# Designing an antibody against a Nif11 domain protein

Near the end of one helix in a bacterial Nif11 domain-containing protein sits a lysine with two things to offer a binder: a positive tip for pairing with acids and a long carbon stem for nonpolar contact. The designs here were antibody Fv fragments directed at the surface around it. All structures and binding effects were predicted by computer, and none was measured at the bench.

Target: MSMKISGLDNLSKKLNKIKKSAEKIHGNHSVPITEFFNNEFMCKYSKFKSFGEFADKSGFDFSDIESINDAELDAFICKKTSFSSWEEMKSAAAKDWALKQLEF

Starting antibody: VH: EVKLEESGGGLVQPGGSMKLSCATSGFTGNVPFIDWVRQSPEKGLEWVAEIFIGTDSSATYYAESVKGRFTISRDDSKRRVYLQMNTLRAEDTGIYYCTGTIKGSVANLYWGQGTLVTVSA VL: DVVMTQTPLSLPVSLGNQASISCRSSQSLPPGNGDKHLHWYLQKPGQSPKLLIYKVSNRASGVPDRFSGSGSGTDFTLKISRVEAEDLGVYFCSQDFTEPLTFGSGTKLEIK

Folding the sequences together gives this model.
């Protein structure tokens, strides 16, 4: 599973650079989910050491995430991570990933 | 209104077994986690086990002191959560509470009245 | 395990006075929503614990505004601005960031 990055008004040039860098590195417009939810991110914001452990301990099938009940996933995220929802967690991971792609 | 009521406590010998029950009522489908927490004079409040109440998941979690001996389970048709306690030790003595959280909160909002478990030779 | 250390263990106080209870965690709670994992419970005599303050500073439903919580990192405080007789009992802090969920040993509030 992978996440896609969408653009923002005031950062469009930086986001385009990040998108092109990701395409060059990974070969298409998708990035593997474990690159966003790397071990550092998971340890910092959740009770788990990796995305694999998180997925295993949740009992959800993240290979078919669109079939997961949204309300139940959000309740699990709220209890077991620093986030209030799956969307918030994805946004935080995408932000951290995007910042790492910028050369500062 | 969510209500939790424990039952099944009593006196048991070391090495014995006991099954606690937590009757749940007033659920609107938004109590995603049920926990067992016990209380003793020597250790105070001690978390024991947790179950996720999901349609796609029923994940369970245990304190290290009870792993392999205790099993948390649920029966939705009876609106109950259970704690099967095997190989009981004197250290398992205490008042056992079932507790519940709600979506948007990580705290244990709902607490039952507790049921006493005494493990004594 | 994260150890929650409460001080004082016993707190005698005159009615109408302020009470202050400290809770220290053995590990810093995480950044971002880190403080959302620190809660306070009150157990009145003969009753089960009841949620008092959640996420450091949010009062549970029906809790009077004389109760307030604050803190961050490893150091957290519960204050009662004007103690009333109904406030008697044992106050517990807890953390649920890391399993196992752990509780402080309690602070017994007594009226002088």
């Amino acid at each position: 599973m992978s996440m896609k990055i969408s653009g923002l008004d005031n950062l469009s040039k930086k986001l385009n650079k990040i998108k092109k860098s990701a395409e060059k590195i990974h070969g298409n417009h998708s990035v593997p989910i474990t690159e966003f939810f790397n071990n550092e991110f998971m340890c910092k914001y959740s009770k788990f050491k990796s995305f694999g452990e998180f997925a295993d301990k949740s009992g959800f099938d993240f290979s078919d995430i669109e079939s997961i009940n949204d309300a139940e996933l959000d309740a699990f995220i709220c209890k077991k991570t620093s986030f209030s929802s799956w969307e918030e967690m994805k946004s935080a991971a995408a932000k951290d990933w995007a910042l790492k792609q910028l050369e500062f | 209104e969510v209500k939790l009521e424990e039952s099944g406590g009593g006196l048991v010998q070391p090495g014995g077994s006991m099954k606690l029950s937590c009757a749940t009522s007033g659920f609107t489908g938004n109590v995603p986690f049920i926990d067992w927490v016990r209380q003793s004079p020597e250790k105070g409040l001690e978390w024991v086990a947790e179950i996720f109440i999901g349609t796609d998941s029923s994940a369970t979690y245990y304190a290290e002191s009870v792993k392999g001996r205790f099993t948390i389970s649920r029966d939705d048709s009876k609106r109950r959560v259970y704690l099967q306690m095997n190989t009981l030790r004197a250290e398992d003595t205490g008042i056992y509470y079932c507790t519940g959280t709600i979506k948007g909160s990580v705290a244990n909002l709902y607490w039952g009245q507790g049921t006493l478990v005494t493990v004594s030779a | 395990d994260v150890v929650m250390t409460q001080t004082p263990l016993s707190l005698p106080v005159s009615l109408g006075n302020q009470a202050s209870i400290s809770c220290r965690s053995s590990q810093s709670l995480p950044p971002g929503n880190g403080d959302k994992h620190l809660h306070w419970y009150l157990q009145k005599p003969g009753q089960s614990p009841k949620l008092l303050i959640y996420k450091v500073s949010n009062r549970a439903s029906g809790v009077p505004d004389r109760f307030s919580g604050s803190g961050s990192g490893t150091d957290f405080t519960l204050k009662i601005s004007r103690v009333e007789a109904e406030d008697l009992g044992v106050y517990f802090c807890s953390q649920d960031f890391t399993e196992p969920l752990t509780f402080g040993s309690g602070t017994k509030l007594e009226i002088k």

HC and LC mark the antibody's heavy and light chains, each numbered sequentially. That lysine, target K79, and its neighbor K80 began in salt bridges with HC E50. Each design was built on the current lead, initially the starting antibody, and compared with it.

## HC S105G and LC F97L

HC S105G with LC F97L left predicted affinity about the same, and neither was kept. Serine and glycine alike only grazed target C78. LC F97, in CDR-L3, had brushed target S46 and K47, while leucine brushed K47 alone. HC V106 lost its packing against target K79 at no evident net cost.

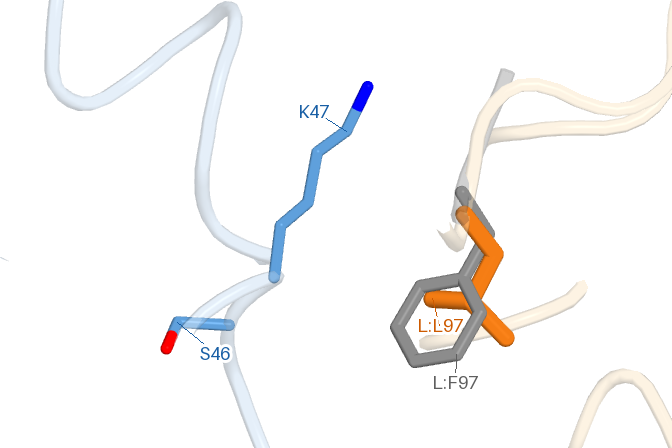
LC F97L near target S46 and K47, with the old side chain gray, the new one orange and target residues blue. Dashes in these pictures mark polar contacts in a single prediction; the text goes by what most predictions agree on, which may be fewer bonds.

## HC F33L and HC D56E

Pairing HC F33L with HC D56E ranked far worse. The CDR-H1 phenylalanine had rested against target F76, K79 and K80, whereas HC D56 lay at the fringe of target G59, S67 and E72. The mutant could not be placed reliably. Leucine may lack the broad face that suits an aromatic ring and lysine stems, though either mutation could have been responsible.

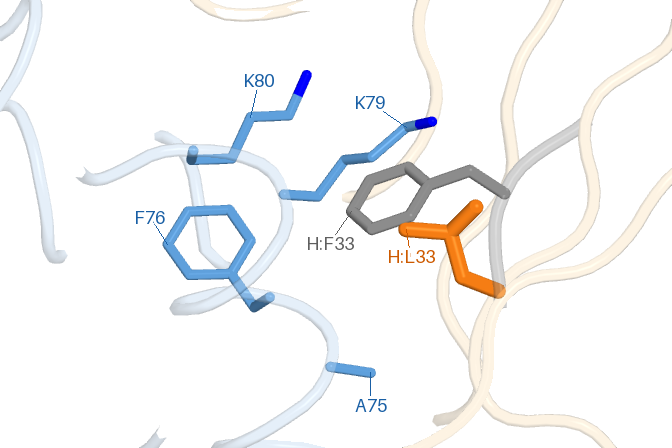
HC F33L beside target A75, F76, K79 and K80.

## HC A59W and LC K36V

Computed binding went down with HC A59W and LC K36V. HC A59 had sat against target S58, and LC K36 had no consistent partner. Tryptophan may have crowded the alanine's niche, but the new pose was too uncertain to tell.

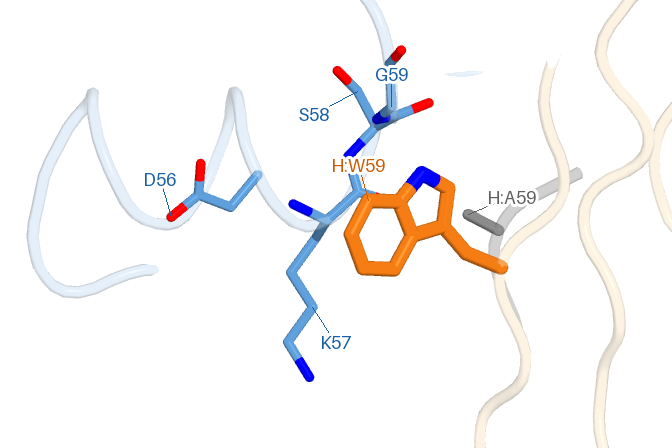
HC A59W with target D56, K57, S58 and G59.

## HC K103A and HC G104Y

The CDR-H3 mutations HC K103A and HC G104Y ranked about level with the current lead and were dropped. Alanine settled onto target A75, which lysine had only skimmed, and HC T101 reached target K79. Tyrosine engaged target C78 as faintly as glycine had, so its ring found little use.

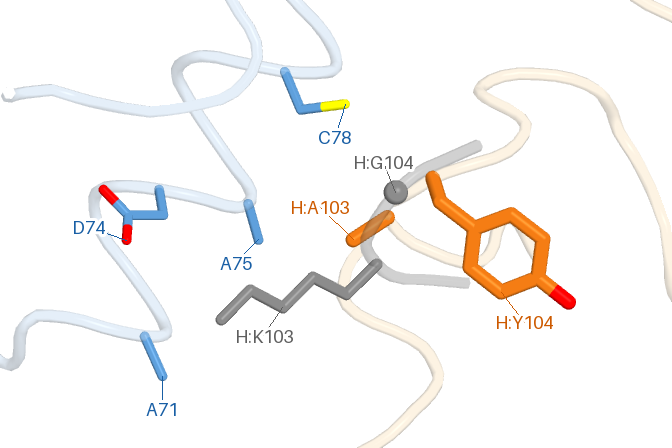
HC K103A and G104Y near target A71, D74, A75 and C78.

## HC F52Y and HC G54L

HC F52Y plus HC G54L made a far poorer predicted binder, with no dependable pose. In CDR-H2, F52 had nestled among target F60, E72 and F76, while G54 lightly touched E72. A hydroxyl might be unwelcome in that largely aromatic patch, or the loop might need glycine's flexibility.

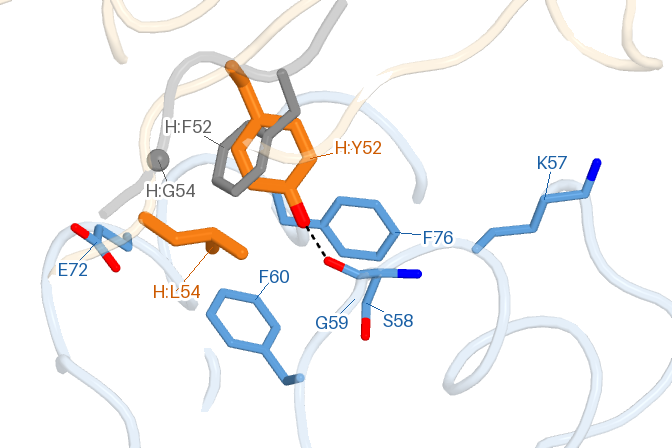
HC F52Y and G54L with target K57, S58, G59, F60, E72 and F76.

## HC S105L and LC N33V

Predicted affinity held steady with HC S105L and LC N33V, so the current lead stayed. Leucine lost serine's faint contact with target C78. In CDR-L1, valine gave up asparagine's hydrogen bond to the target S82 backbone but lay against both S82 and Y45, perhaps an even trade. HC K103 also gained packing on target A75, while HC V106 lost it on K79.

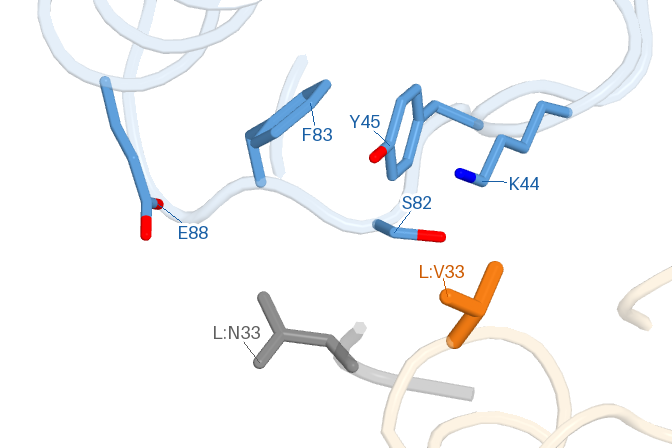
LC N33V near target K44, Y45, S82, F83 and E88.

## LC F97H and LC T98I

LC F97H and LC T98I together ranked much as before and were set aside. Histidine kept only a glancing contact with target K47, and isoleucine lost the one threonine had made. These side chains seemed too peripheral to matter much.

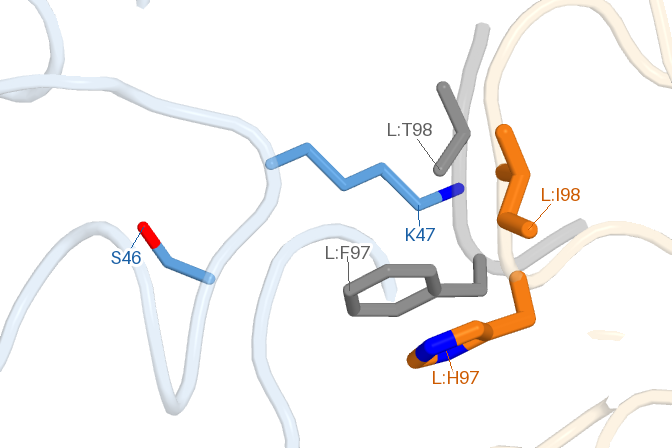
LC F97H and T98I beside target S46 and K47.

## HC G54E and LC K36L

With HC G54E and LC K36L, computed binding dropped sharply. No trustworthy pose emerged, but the glycine had been close to target E72, which could repel a glutamate. Since the design with leucine at HC 54 also fared badly, any side chain might be a problem there. LC K36 had lacked a steady contact, yet its replacement could not be ruled out as a cause.

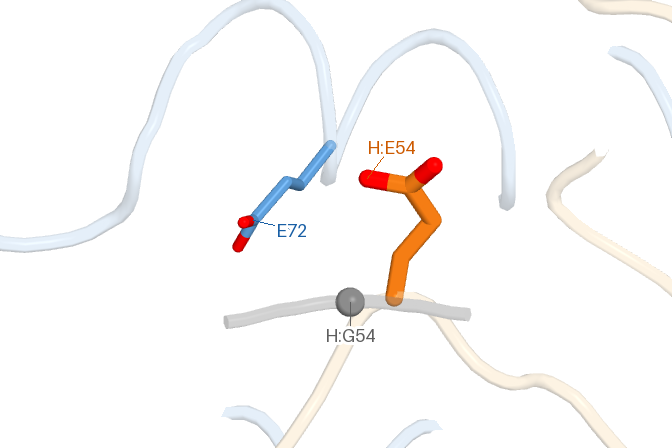
HC G54E next to target E72.

## LC N33L and LC H37F

LC N33L combined with LC H37F ranked better and became the current lead. Leucine exchanged the hydrogen bond to target S82 for a wider footprint across Y45, S46, T81 and S82. Histidine had hardly reached target T81 and S82, whereas phenylalanine pressed against K47 and K79, plausibly using their carbon stems.

Elsewhere, HC Y61, HC T101 and LC K36 gained packing against target K57, K79 and C78 respectively, while HC V106 lost its backbone hydrogen bond to K79. Broader nonpolar contact probably outweighed the lost bonds, though neither mutation could be credited alone.

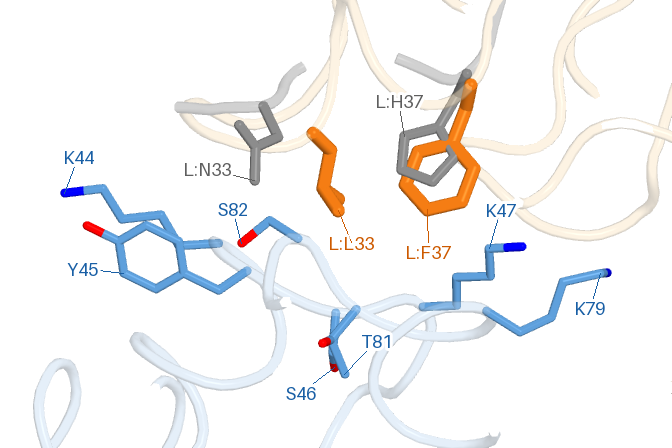
LC N33L and H37F among target K44, Y45, S46, K47, K79, T81 and S82, with the old binder laid onto the new pose.

## HC F33L and LC P31G

Predicted affinity fell steeply with HC F33L and LC P31G, and the pose became uncertain. LC P31 had made no stable target contact, although glycine could have loosened its loop. HC F33L had now accompanied large losses with different partners, pointing to the ring against target F76, K79 and K80 as the likelier cause.

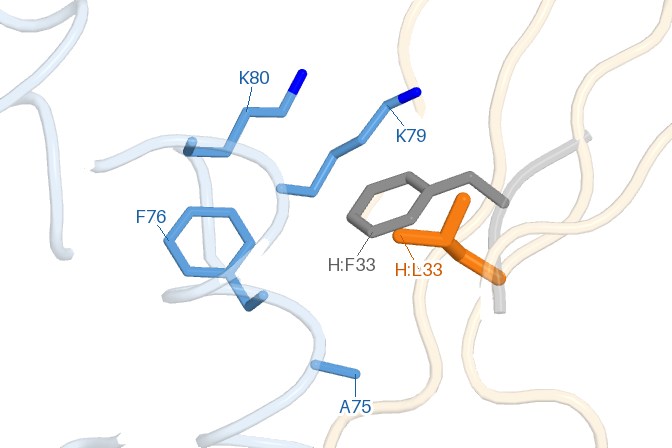
HC F33L with target A75, F76, K79 and K80.

## HC P32Y and LC G32A

HC P32Y with LC G32A gave a better predicted binder, and both were carried forward. Proline had rested on target A75, while the longer tyrosine covered both A75 and E72 along the helix. HC T55 gained packing against target E72, and HC Y61 lost it against K80. LC A32, like glycine, only brushed target S82, making tyrosine the more plausible contributor, though it was not tested alone.

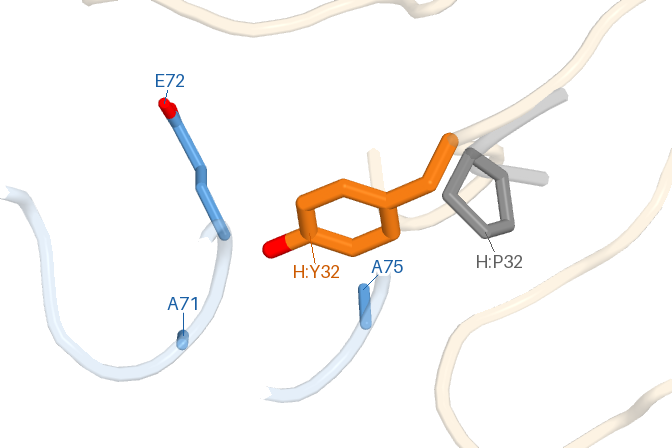
HC P32Y beside target A71, E72 and A75.

## HC S105N and LC A32W

HC S105N and LC A32W ranked worse. Asparagine stayed marginal, near target C78. Tryptophan reached well beyond alanine, touching target K44 and Y45 and hydrogen bonding to the K44 backbone. HC Y61 regained target K80, but LC L33 lost S46. The bulky ring may have disturbed its neighbor, although the contacts did not clearly explain the decline.

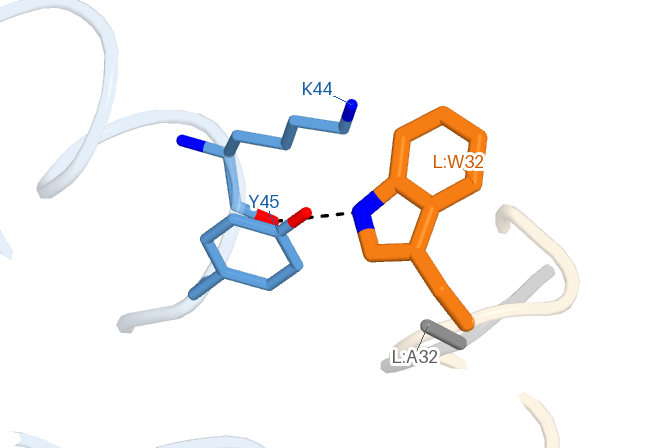
LC A32W with target K44 and Y45.

## HC F33W and LC D96G

Computed binding hardly moved with HC F33W and LC D96G, and neither was adopted. Tryptophan preserved the contacts with target F76, K79 and K80, consistent with a preference for an aromatic ring. Glycine kept the backbone hydrogen bond to target K47 but lost aspartate's salt bridges to K47 and K79. New packing by HC Y61 on target K80 and LC E99 on K47 may have compensated.

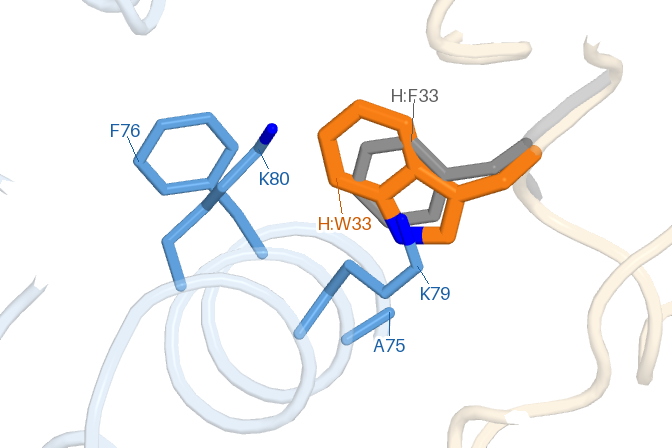
HC F33W near target A75, F76, K79 and K80.

## HC D56S and HC K103A

HC D56S plus HC K103A was a comparable predicted binder, leaving the current lead in place. Aspartate now touched target F60 and hydrogen bonded to the N69 backbone, but sat near the like-charged E72. Serine retained F60 and bonded to E72 instead. Relief from repulsion may have been offset by losing the N69 bond and HC T55's packing on target E72. HC A103 lost the lysine's slight contacts.

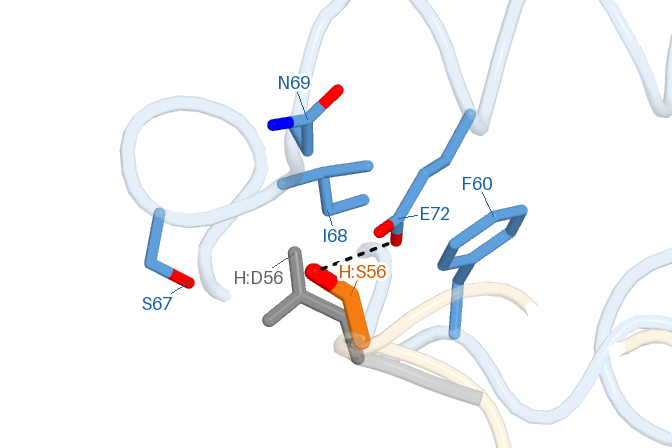
HC D56S with target F60, S67, I68, N69 and E72.

## HC E50R and HC D56F

The design carrying HC E50R and HC D56F ranked far worse and had no reliable pose. Arginine put a positive charge where glutamate had paired with target K79 and K80, probably turning attraction into repulsion. Phenylalanine also removed the side chain able to hydrogen bond near target N69 and may have been too bulky.

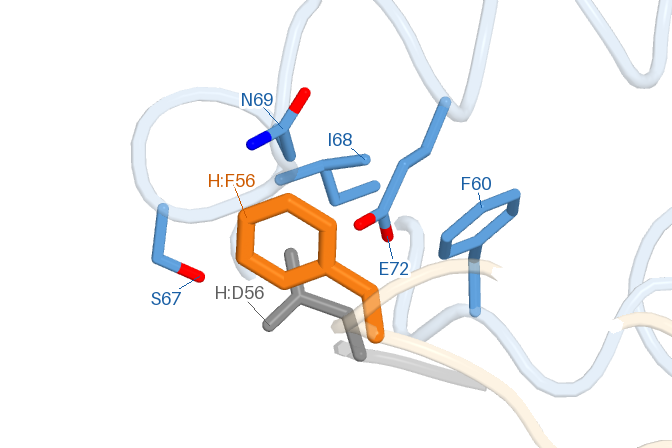
HC D56F near target F60, S67, I68, N69 and E72, with the variant laid onto the earlier design's pose.

## LC L33P and LC F97Y

Predicted affinity fell with LC L33P and LC F97Y. Proline kept target Y45 and S82 but lost leucine's reach to S46 and T81. LC K36 and F37 lost packing on target C78 and K79 respectively, though HC T101 gained a hydrogen bond to K79. Tyrosine, like phenylalanine, merely skimmed target K47, so the shorter, stiffer proline was the likelier cause.

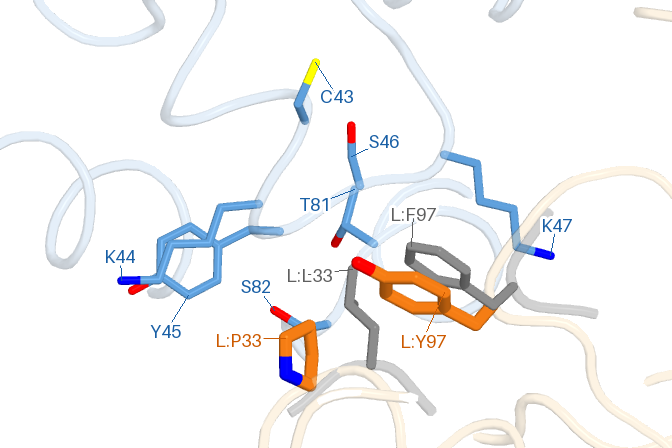
LC L33P and F97Y with target C43, K44, Y45, S46, K47, T81 and S82.

## What this target wants

The best design overall carried HC P32Y with LC G32A, N33L and H37F. It ranked far better than the start, and its modelled interface was moderately confident.

Final antibody: VH: EVKLEESGGGLVQPGGSMKLSCATSGFTGNVYFIDWVRQSPEKGLEWVAEIFIGTDSSATYYAESVKGRFTISRDDSKRRVYLQMNTLRAEDTGIYYCTGTIKGSVANLYWGQGTLVTVSA VL: DVVMTQTPLSLPVSLGNQASISCRSSQSLPPALGDKFLHWYLQKPGQSPKLLIYKVSNRASGVPDRFSGSGSGTDFTLKISRVEAEDLGVYFCSQDFTEPLTFGSGTKLEIK

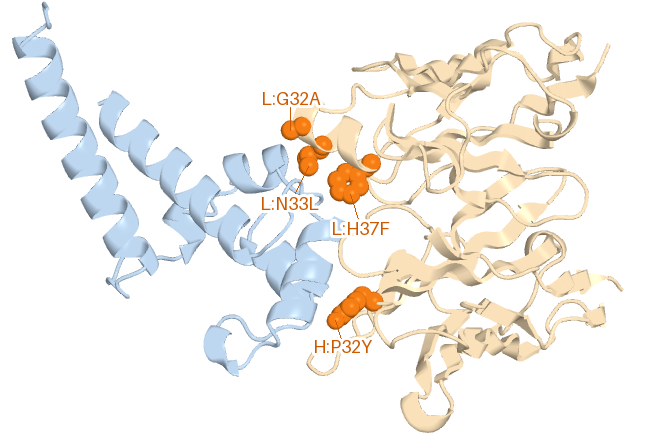
The whole final complex, with the target pale blue, the binder pale orange and side chains that differ from the start as orange spheres.

The predictions favored meeting the target's lysines with both charge and nonpolar surface. HC E50 paired with target K79 and K80, supported by LC D96 and E99, although D96 could be replaced alongside HC F33W. An aromatic ring at HC 33 covered target F76, K79 and K80, and LC F37 lay against K47, K79 and T81.

Around that center, they favored phenylalanine at HC 52 against target F60 and F76, tyrosine at HC 32 over E72 and A75, and leucine at LC 33 spanning Y45 to S82. Small polar residues at HC 55 to 57 supplied hydrogen bonds, as did LC K36, to the backbone of target C78, T81 and F83. Changes at LC 97 and HC 103 to 105 offered no evident gain.

Because mutations came in pairs, the warnings remain inferences. The predictions argued most consistently against leucine at HC 33 and against replacing HC G54 or LC K36. They also disfavored designs with a positive charge at HC 50, proline at LC 33, or large rings at HC 56, HC 59 or LC 32.